# Design review: a minibinder against a DinB family protein

The target was a DinB family protein from Membranihabitans, and the sequence used may be a single domain of it.

Target sequence: MLHRMKGLIVVVLLFTCSGLYGQSYLAEIKEKWSHSAQYFQDIAALMPDSLYDFKPTPKSMTFGEQLVHAAQNMINLSRNQLAFTNQEIPEKPLDQASPSVVRHFLKSAFDYASQAIGEETEETLNRTTKFFAGPKTHRQIINLMHDHATHHRGQLIVYLRLNAIAPPKYVGW

Starting minibinder, 74 residues: MKTLDEIMLEAIREVVRRVEAGEITSIPDEYFSPIYDDVRLLADPDLQNFVFFASEGDMELTDNVLEFLKSQLK

In silico complex, binder last:
Amino acid sequence: MLHRMKGLIVVVLLFTCSGLYGQSYLAEIKEKWSHSAQYFQDIAALMPDSLYDFKPTPKSMTFGEQLVHAAQNMINLSRNQLAFTNQEIPEKPLDQASPSVVRHFLKSAFDYASQAIGEETEETLNRTTKFFAGPKTHRQIINLMHDHATHHRGQLIVYLRLNAIAPPKYVGW
Amino acid sequence: MKTLDEIMLEAIREVVRRVEAGEITSIPDEYFSPIYDDVRLLADPDLQNFVFFASEGDMELTDNVLEFLKSQLK
Repeated sequence: MLHRMKGLIVVVLLFTCSGLYGQSYLAEIKEKWSHSAQYFQDIAALMPDSLYDFKPTPKSMTFGEQLVHAAQNMINLSRNQLAFTNQEIPEKPLDQASPSVVRHFLKSAFDYASQAIGEETEETLNRTTKFFAGPKTHRQIINLMHDHATHHRGQLIVYLRLNAIAPPKYVGW
Repeated sequence: MKTLDEIMLEAIREVVRRVEAGEITSIPDEYFSPIYDDVRLLADPDLQNFVFFASEGDMELTDNVLEFLKSQLK
């Protein structure tokens, strides 16, 4: 009995270790991207429409311009670097578009990027693509997309706080 | 009157000249700020991406970035 229980404990530990190491990057990044999308959209919804033209300094982007910038960046990387071509790109709003149009564009951009990531396989993640800073793998481009979204999300939290608005709950996992 | 393409090429030439003269090792984020508002009008998506990231802060002039910029000059 004790010898069989020790063998079972070792087998269970090996299975749990294999389970931890068996989770793919794609499974992790799809979940993380989904949380990032909701997090970013929660920030966009918390800013009153009348404050979408707010900027911390004269040379800063406005809150609305930050959203359009972040959205356009993930669309460009998805289309051009990940070669995601099976859907039309979301149309960038006109300058001075209403906050509701900007929020819709942001949602559409995250959905577009989510679908581009969803088309990746373990093979394509390692495929290189042309990039101005040197060749990158698709995995590196996806990490960059997430890094850039996080970069601007962090800035936008400060925009909220400067207007006495509490940011949403942290969901960076 | 200068076109967007001419403004972009002039900015790239100046960066390359200053790097080759040993004057800079990074691109100040303001070098491409006059182009940023019209970045979506650039036909080349690699130039669009470059301008997007060049406006995030000073950009280090690695060999890859410099080679990219030189490749834009005819």

All structures and binding effects described here were computed, and none was measured.

## Round 1: N49D

Introducing N49D into the binder left its predicted affinity about the same. Asn49, on the binder's third helix, had hydrogen-bonded to target Gln81 and rested against target Phe131 and Phe132. Aspartate, similar in shape but negatively charged, kept the Gln81 and Phe132 contacts and let go of Phe131. The starting design remained the current lead.

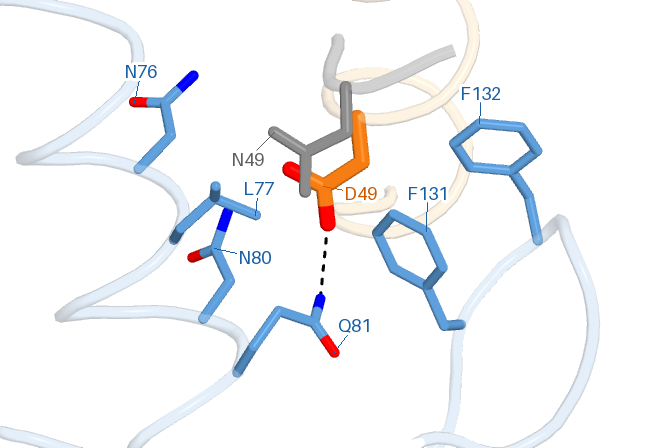
N49D near target Gln81, Phe131 and Phe132, with the old side chain in gray, the new one in orange and target residues in blue. Here and below, any dashes link polar atoms that lie close in one sampled model; the discussion ignores those that don't recur across predictions.

## Round 2: F53N

When F53N was applied, modelled binding weakened. Phe53, also on the third helix, had lain against target Phe131, Phe132, Leu144 and His148, whereas asparagine reached only Phe132. A small polar side chain probably could not fill this largely hydrophobic patch. Binder Asn64 gained a hydrogen bond to the backbone of target Ala133, but the edit was dropped.

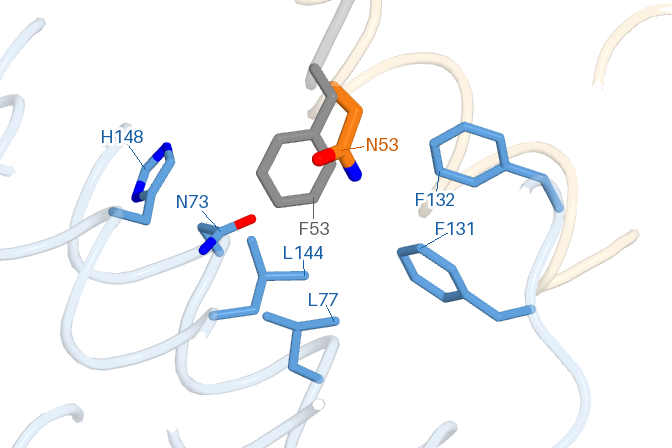
F53N among target Phe131, Phe132, Leu144 and His148.

## Round 3: M59F

The binder with M59F was predicted to be comparable to the current lead. Methionine and phenylalanine at this loop position both packed against target Phe132, so the ring found no new partner. Elsewhere, binder Asp46 traded a salt bridge with target Lys130 for a hydrogen bond to target Asn80, among other shifts. Met59 was retained.

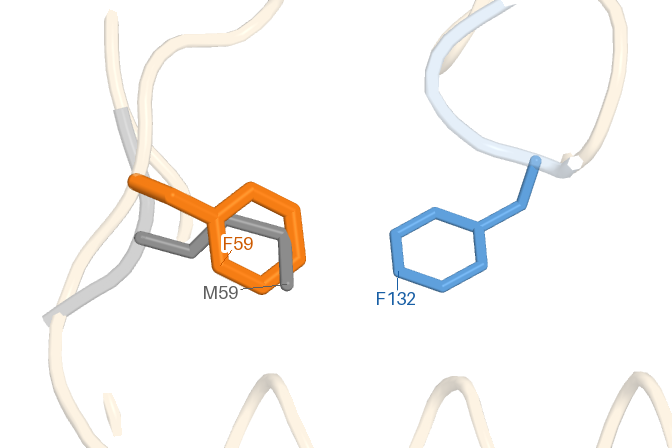
M59F beside target Phe132.

## Round 4: L4P

With L4P, the binder was predicted to hold the target more firmly. Neither leucine nor proline at this first-helix position made steady contact with the target. Binder Tyr36 lost its contacts with target His69, and binder Val65 came off target Ala133, so the contacts did not explain the gain. Proline restricts the backbone and may have acted through the binder's own fold. This variant became the current lead.

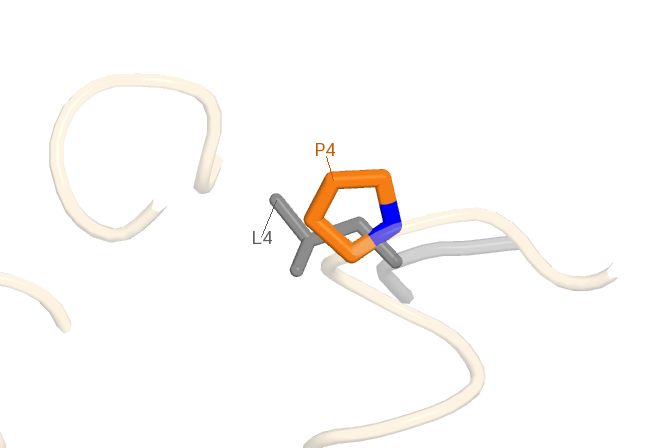
L4P, with the old binder laid onto the new pose and no target residue near enough to draw.

## Round 5: P45W/N49H/E56Y

Introducing P45W/N49H/E56Y lowered predicted affinity sharply. All three positions were on the binder's third helix. In the current lead, Pro45 sat against target Asn80, Asn49 only grazed the surface around target Gln81, and Glu56 hydrogen-bonded to target His69, His148, His151 and His152.

The variant could not be placed reliably on the target, leaving no new contacts to interpret. Three bulkier rings may have crowded the interface, and the carboxylate facing the histidines was gone, but no single edit could be blamed. The set was discarded.

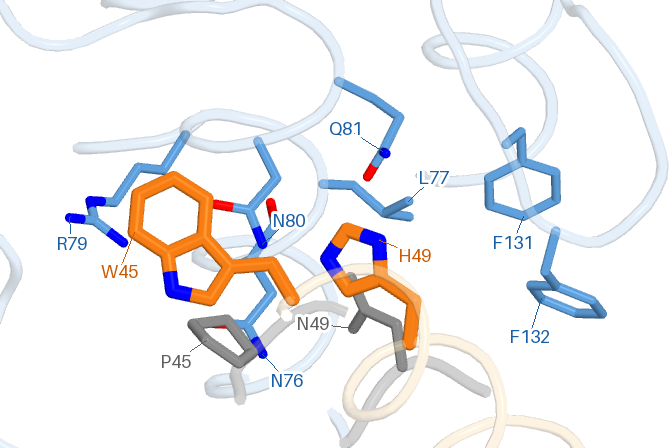
N49H and P45W near target Asn76, Asn80, Gln81 and Phe132.

## Round 6: E56Q

When E56Q was applied, the computed interaction weakened. Binder Glu56 had hydrogen-bonded across the target's histidine cluster and packed on His148 and His152. Glutamine kept only the bond to target His151, although binder Tyr36 regained its contacts with target His69.

Glutamine is nearly the same size as glutamate, but it is neutral and replaces an accepting oxygen with a donor group. The histidines therefore appeared to favor the carboxylate itself. Glu56 stayed.

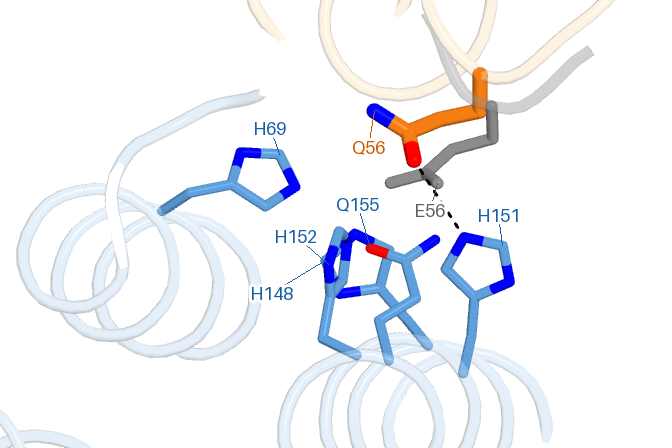
E56Q facing target His69, His148, His151 and His152.

## Round 7: F52Q

The binder with F52Q was a stronger predicted hit than the current lead. Phe52, on the third helix, had leaned on target His69 and Gln72. Glutamine hydrogen-bonded to target Asn73 and to both the side chain and backbone of His69, and it packed against both residues. Binder Glu56 lost its packing on target His148.

This polar stretch of the target probably suited an amide better than a ring with no hydrogen-bonding groups. F52Q joined L4P in the current lead.

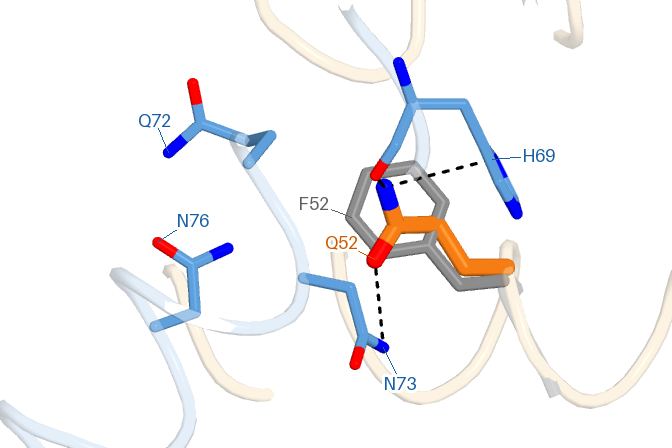
F52Q beside target His69, Gln72, Asn73 and Asn76.

## Round 8: R40N

With R40N, the binder held the target about as firmly in the model. Arg40, in a binder loop, had formed a salt bridge with target Asp95 and hydrogen bonds involving target Lys92 and Pro93. The shorter asparagine simply packed on target Gln72 and Lys92, and binder Gln52 lost its bond to the backbone of target His69.

The salt bridge thus seemed dispensable, perhaps because exposed charges are already well satisfied by water. The current lead was unchanged.

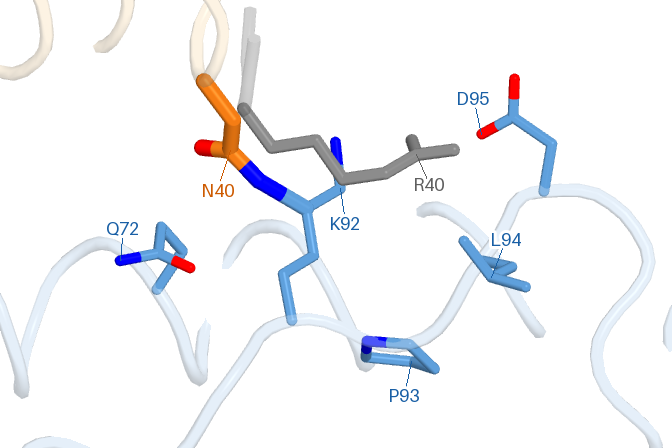
R40N near target Gln72, Lys92, Pro93 and Asp95.

## Round 9: R40N/D46N/N49D

Introducing R40N/D46N/N49D raised predicted affinity. Binder residue 40 left the target loop around Lys92 and Asp95 and hydrogen-bonded to target Gln72 and Asn76. On the third helix, Asp46 had bonded to target Asn80 and Gln81, and Asn46 kept only Gln81. Residue 49 moved from target Asn76 and Leu77 to hydrogen-bond with Asn80 and Gln81 and pack on Asn80 and Phe132. The backbones of binder Asp37 and Pro45 also gained bonds to target Lys92 and Asn80, respectively.

In effect, the negative charge had moved one helical turn, where it may have met the target's amides at a better angle. No single edit could be credited: R40N had been neutral alone, N49D had been neutral on the starting design, and D46N was never tried separately. All three entered the current lead.

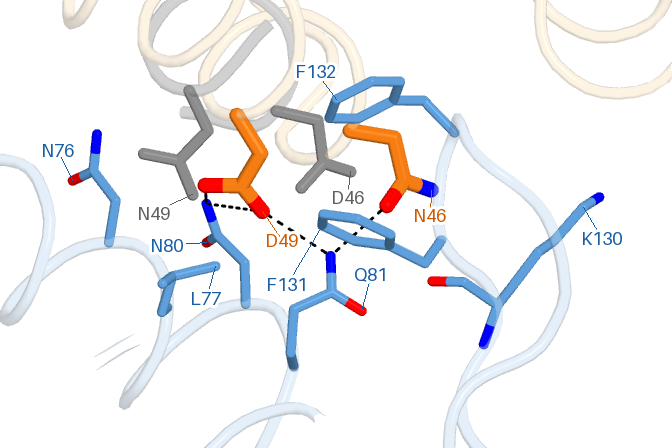
N49D and D46N near target Asn80, Gln81, Lys130 and Phe132.

## Round 10: L41G

When L41G was applied, predicted binding persisted essentially unchanged. This binder loop position had no lasting contact with the target as either leucine or glycine, and the added backbone freedom had no evident effect. The edit was not kept.

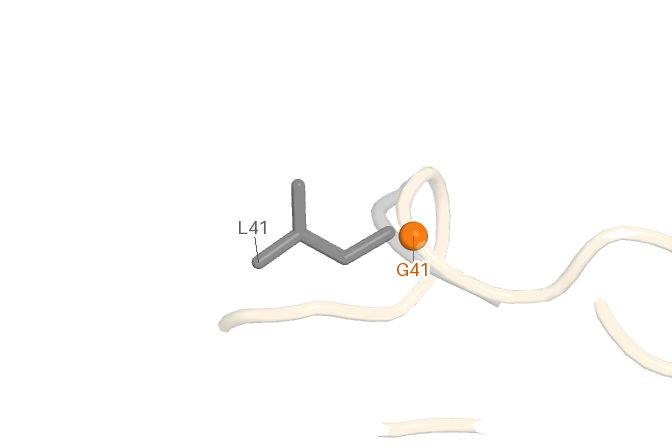
L41G, with no target residue close enough to be shown.

## Round 11: N64W

The binder with N64W was a weaker predicted hit than the current lead. Asn64, on the fourth helix, had hydrogen-bonded to the backbone of target Ala133 while packing on Ala133 and Gly134. Tryptophan extended the packing to target Pro135 but lost the hydrogen bond. The exposed loop backbone seemed to favor a small polar partner over extra bulk, and Asn64 was retained.

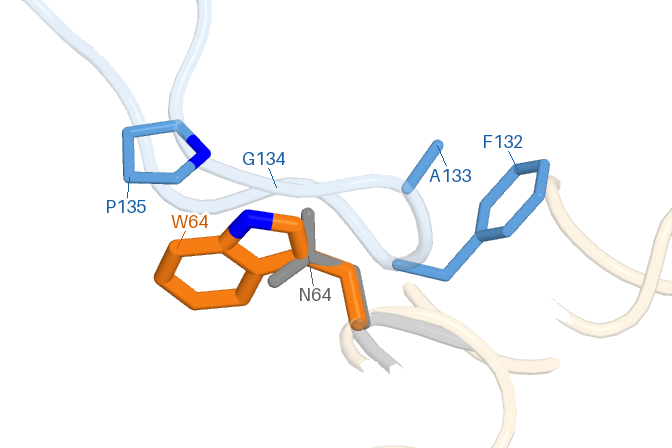
N64W against target Phe132, Ala133, Gly134 and Pro135.

## Round 12: D37N

With D37N, the binder was expected to hold the target about as firmly. Asp37, in a binder loop, had sat near the like charge of target Asp95. Asparagine removed that pairing and kept the backbone hydrogen bond to target Lys92, which suggested that any repulsion had cost little. The current lead kept Asp37.

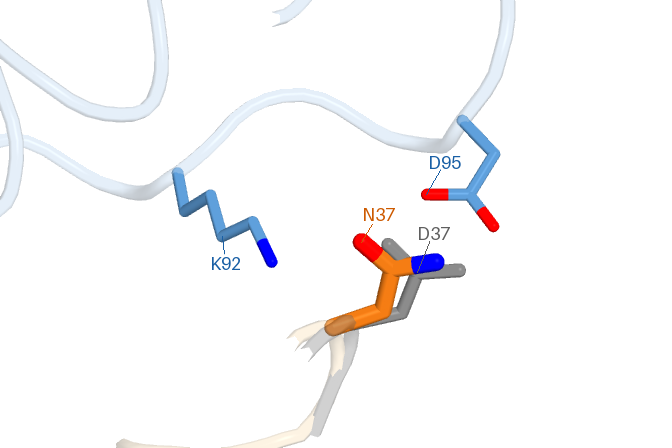
D37N next to target Lys92 and Asp95.

## Round 13: V39H/S55M/M59I

Introducing V39H/S55M/M59I kept predicted affinity about level. Binder loop residue 39 only brushed the target near Asn76, before and after. On the third helix, Met55 packed on target His69, which serine had scarcely reached, while Ile59 lost the contact methionine had made with target Phe132. The gain and loss may have cancelled, or neither may have mattered much. None of the edits was carried forward.

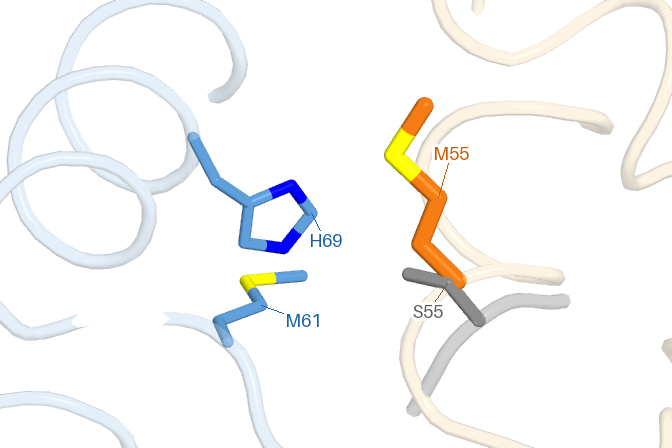
S55M near target Met61 and His69.

## Round 14: D49H

When D49H was applied, modelled binding weakened. Binder Asp49 had hydrogen-bonded to target Asn80 and Gln81. Histidine kept the Gln81 bond and spread over target Asn76, Leu77, Asn80, Phe131 and Phe132, but the Asn80 bond was lost. So were the bonds from binder Pro45 to target Asn80 and from binder Asn46 to target Gln81.

The larger ring probably disturbed this polar network, at a cost that new contacts did not repay. Asp49 stayed.

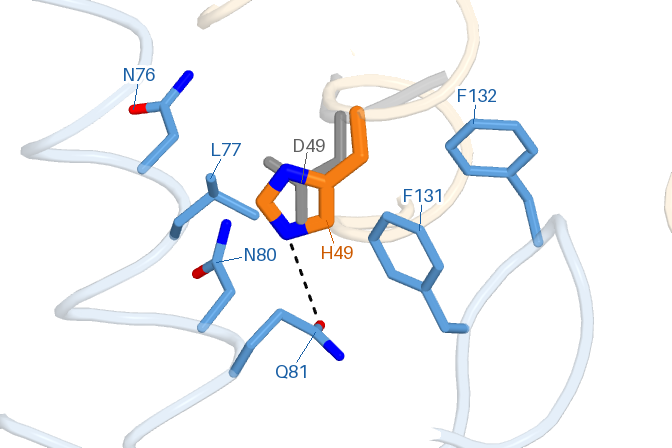
D49H among target Asn76, Leu77, Asn80, Gln81, Phe131 and Phe132.

## Round 15: F53Y/E56L/V65A

The binder with F53Y/E56L/V65A was a far weaker predicted hit, and no trustworthy binding arrangement emerged. In the current lead, Phe53 filled the patch formed by target Leu77, Phe131, Phe132, Leu144 and His148, and Glu56 engaged the histidine cluster. Val65, on the fourth helix, made only glancing contact with target Phe132 and Ala133.

Leucine's side chain cannot hydrogen-bond to histidines, making E56L a plausible contributor given round 6. Tyrosine's hydroxyl might also have suited the hydrophobic patch poorly. The effects could not be separated, and the set was dropped.

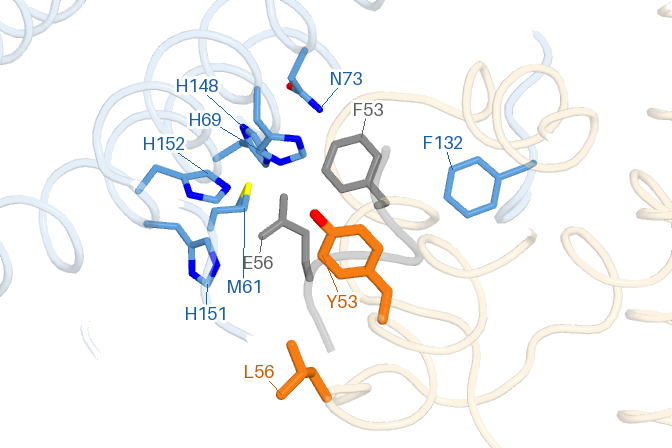
E56L and F53Y near target His69, Phe132, His148, His151 and His152, with the variant laid onto the earlier design's pose.

## Round 16: D37L/D49S/F68Y

With D37L/D49S/F68Y, the binder was predicted to hold the target much less firmly. Binder Leu37 kept the backbone bond to target Lys92, and Tyr68, on the fourth helix, packed on target Phe132 as phenylalanine had. Ser49 still bonded to target Gln81 but lost aspartate's contacts with Asn80 and Phe132. Binder Asn40 and Gln48 also lost their bonds to target Asn76 and Asn80, respectively.

The visible losses centered on the polar network around position 49, although the other two edits could not be cleared. The current lead stood.

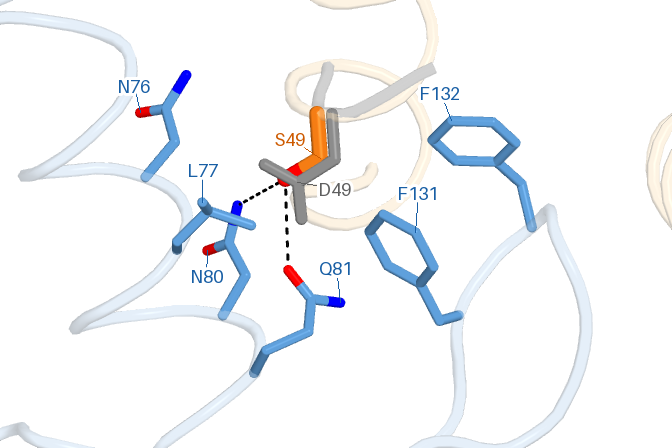
D49S near target Asn80, Gln81 and Phe132.

## The final design

The best design was the one from round 9, carrying L4P/R40N/D46N/N49D/F52Q. It was predicted to bind far better than the starting design, with a confidently modelled interface.

Final sequence: MKTPDEIMLEAIREVVRRVEAGEITSIPDEYFSPIYDDVNLLADPNLQDFVQFASEGDMELTDNVLEFLKSQLK

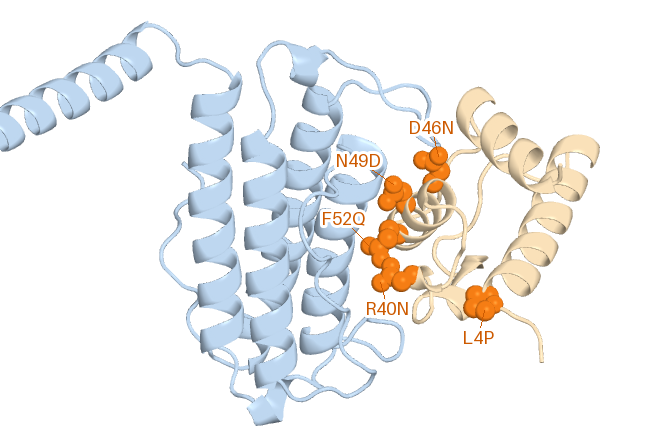
The whole final complex, with the target in pale blue, the binder in pale orange and side chains that differ from the start as orange spheres.

## What this target wants from a binder

The predictions favored two anchors on the binder's third helix: a carboxylate at 56 facing target His69, His148, His151 and His152, and a hydrophobic ring at 53 against target Leu77, Phe131, Phe132, Leu144 and His148. Binder Phe50, Met59 and Phe68 added packing around target Phe132.

Along the target's polar stretch from His69 to Gln81, the models preferred hydrogen-bonding side chains: glutamine at binder position 52, and Asn40, Asn46 and Asp49 as a group. Gln52 retained only its packing on target Asn73 in the final model, so its particular hydrogen bonds were less certain. Asn64 suited the backbone of target Ala133, and Pro4 was favored without touching the target.

The predictions argued against neutralizing Glu56, making position 53 small and polar, or putting histidine at 49 or tryptophan at 64, where broader packing came at the expense of hydrogen bonds. Changing the charge at binder position 37 or 40 alone, near target Asp95, made little predicted difference.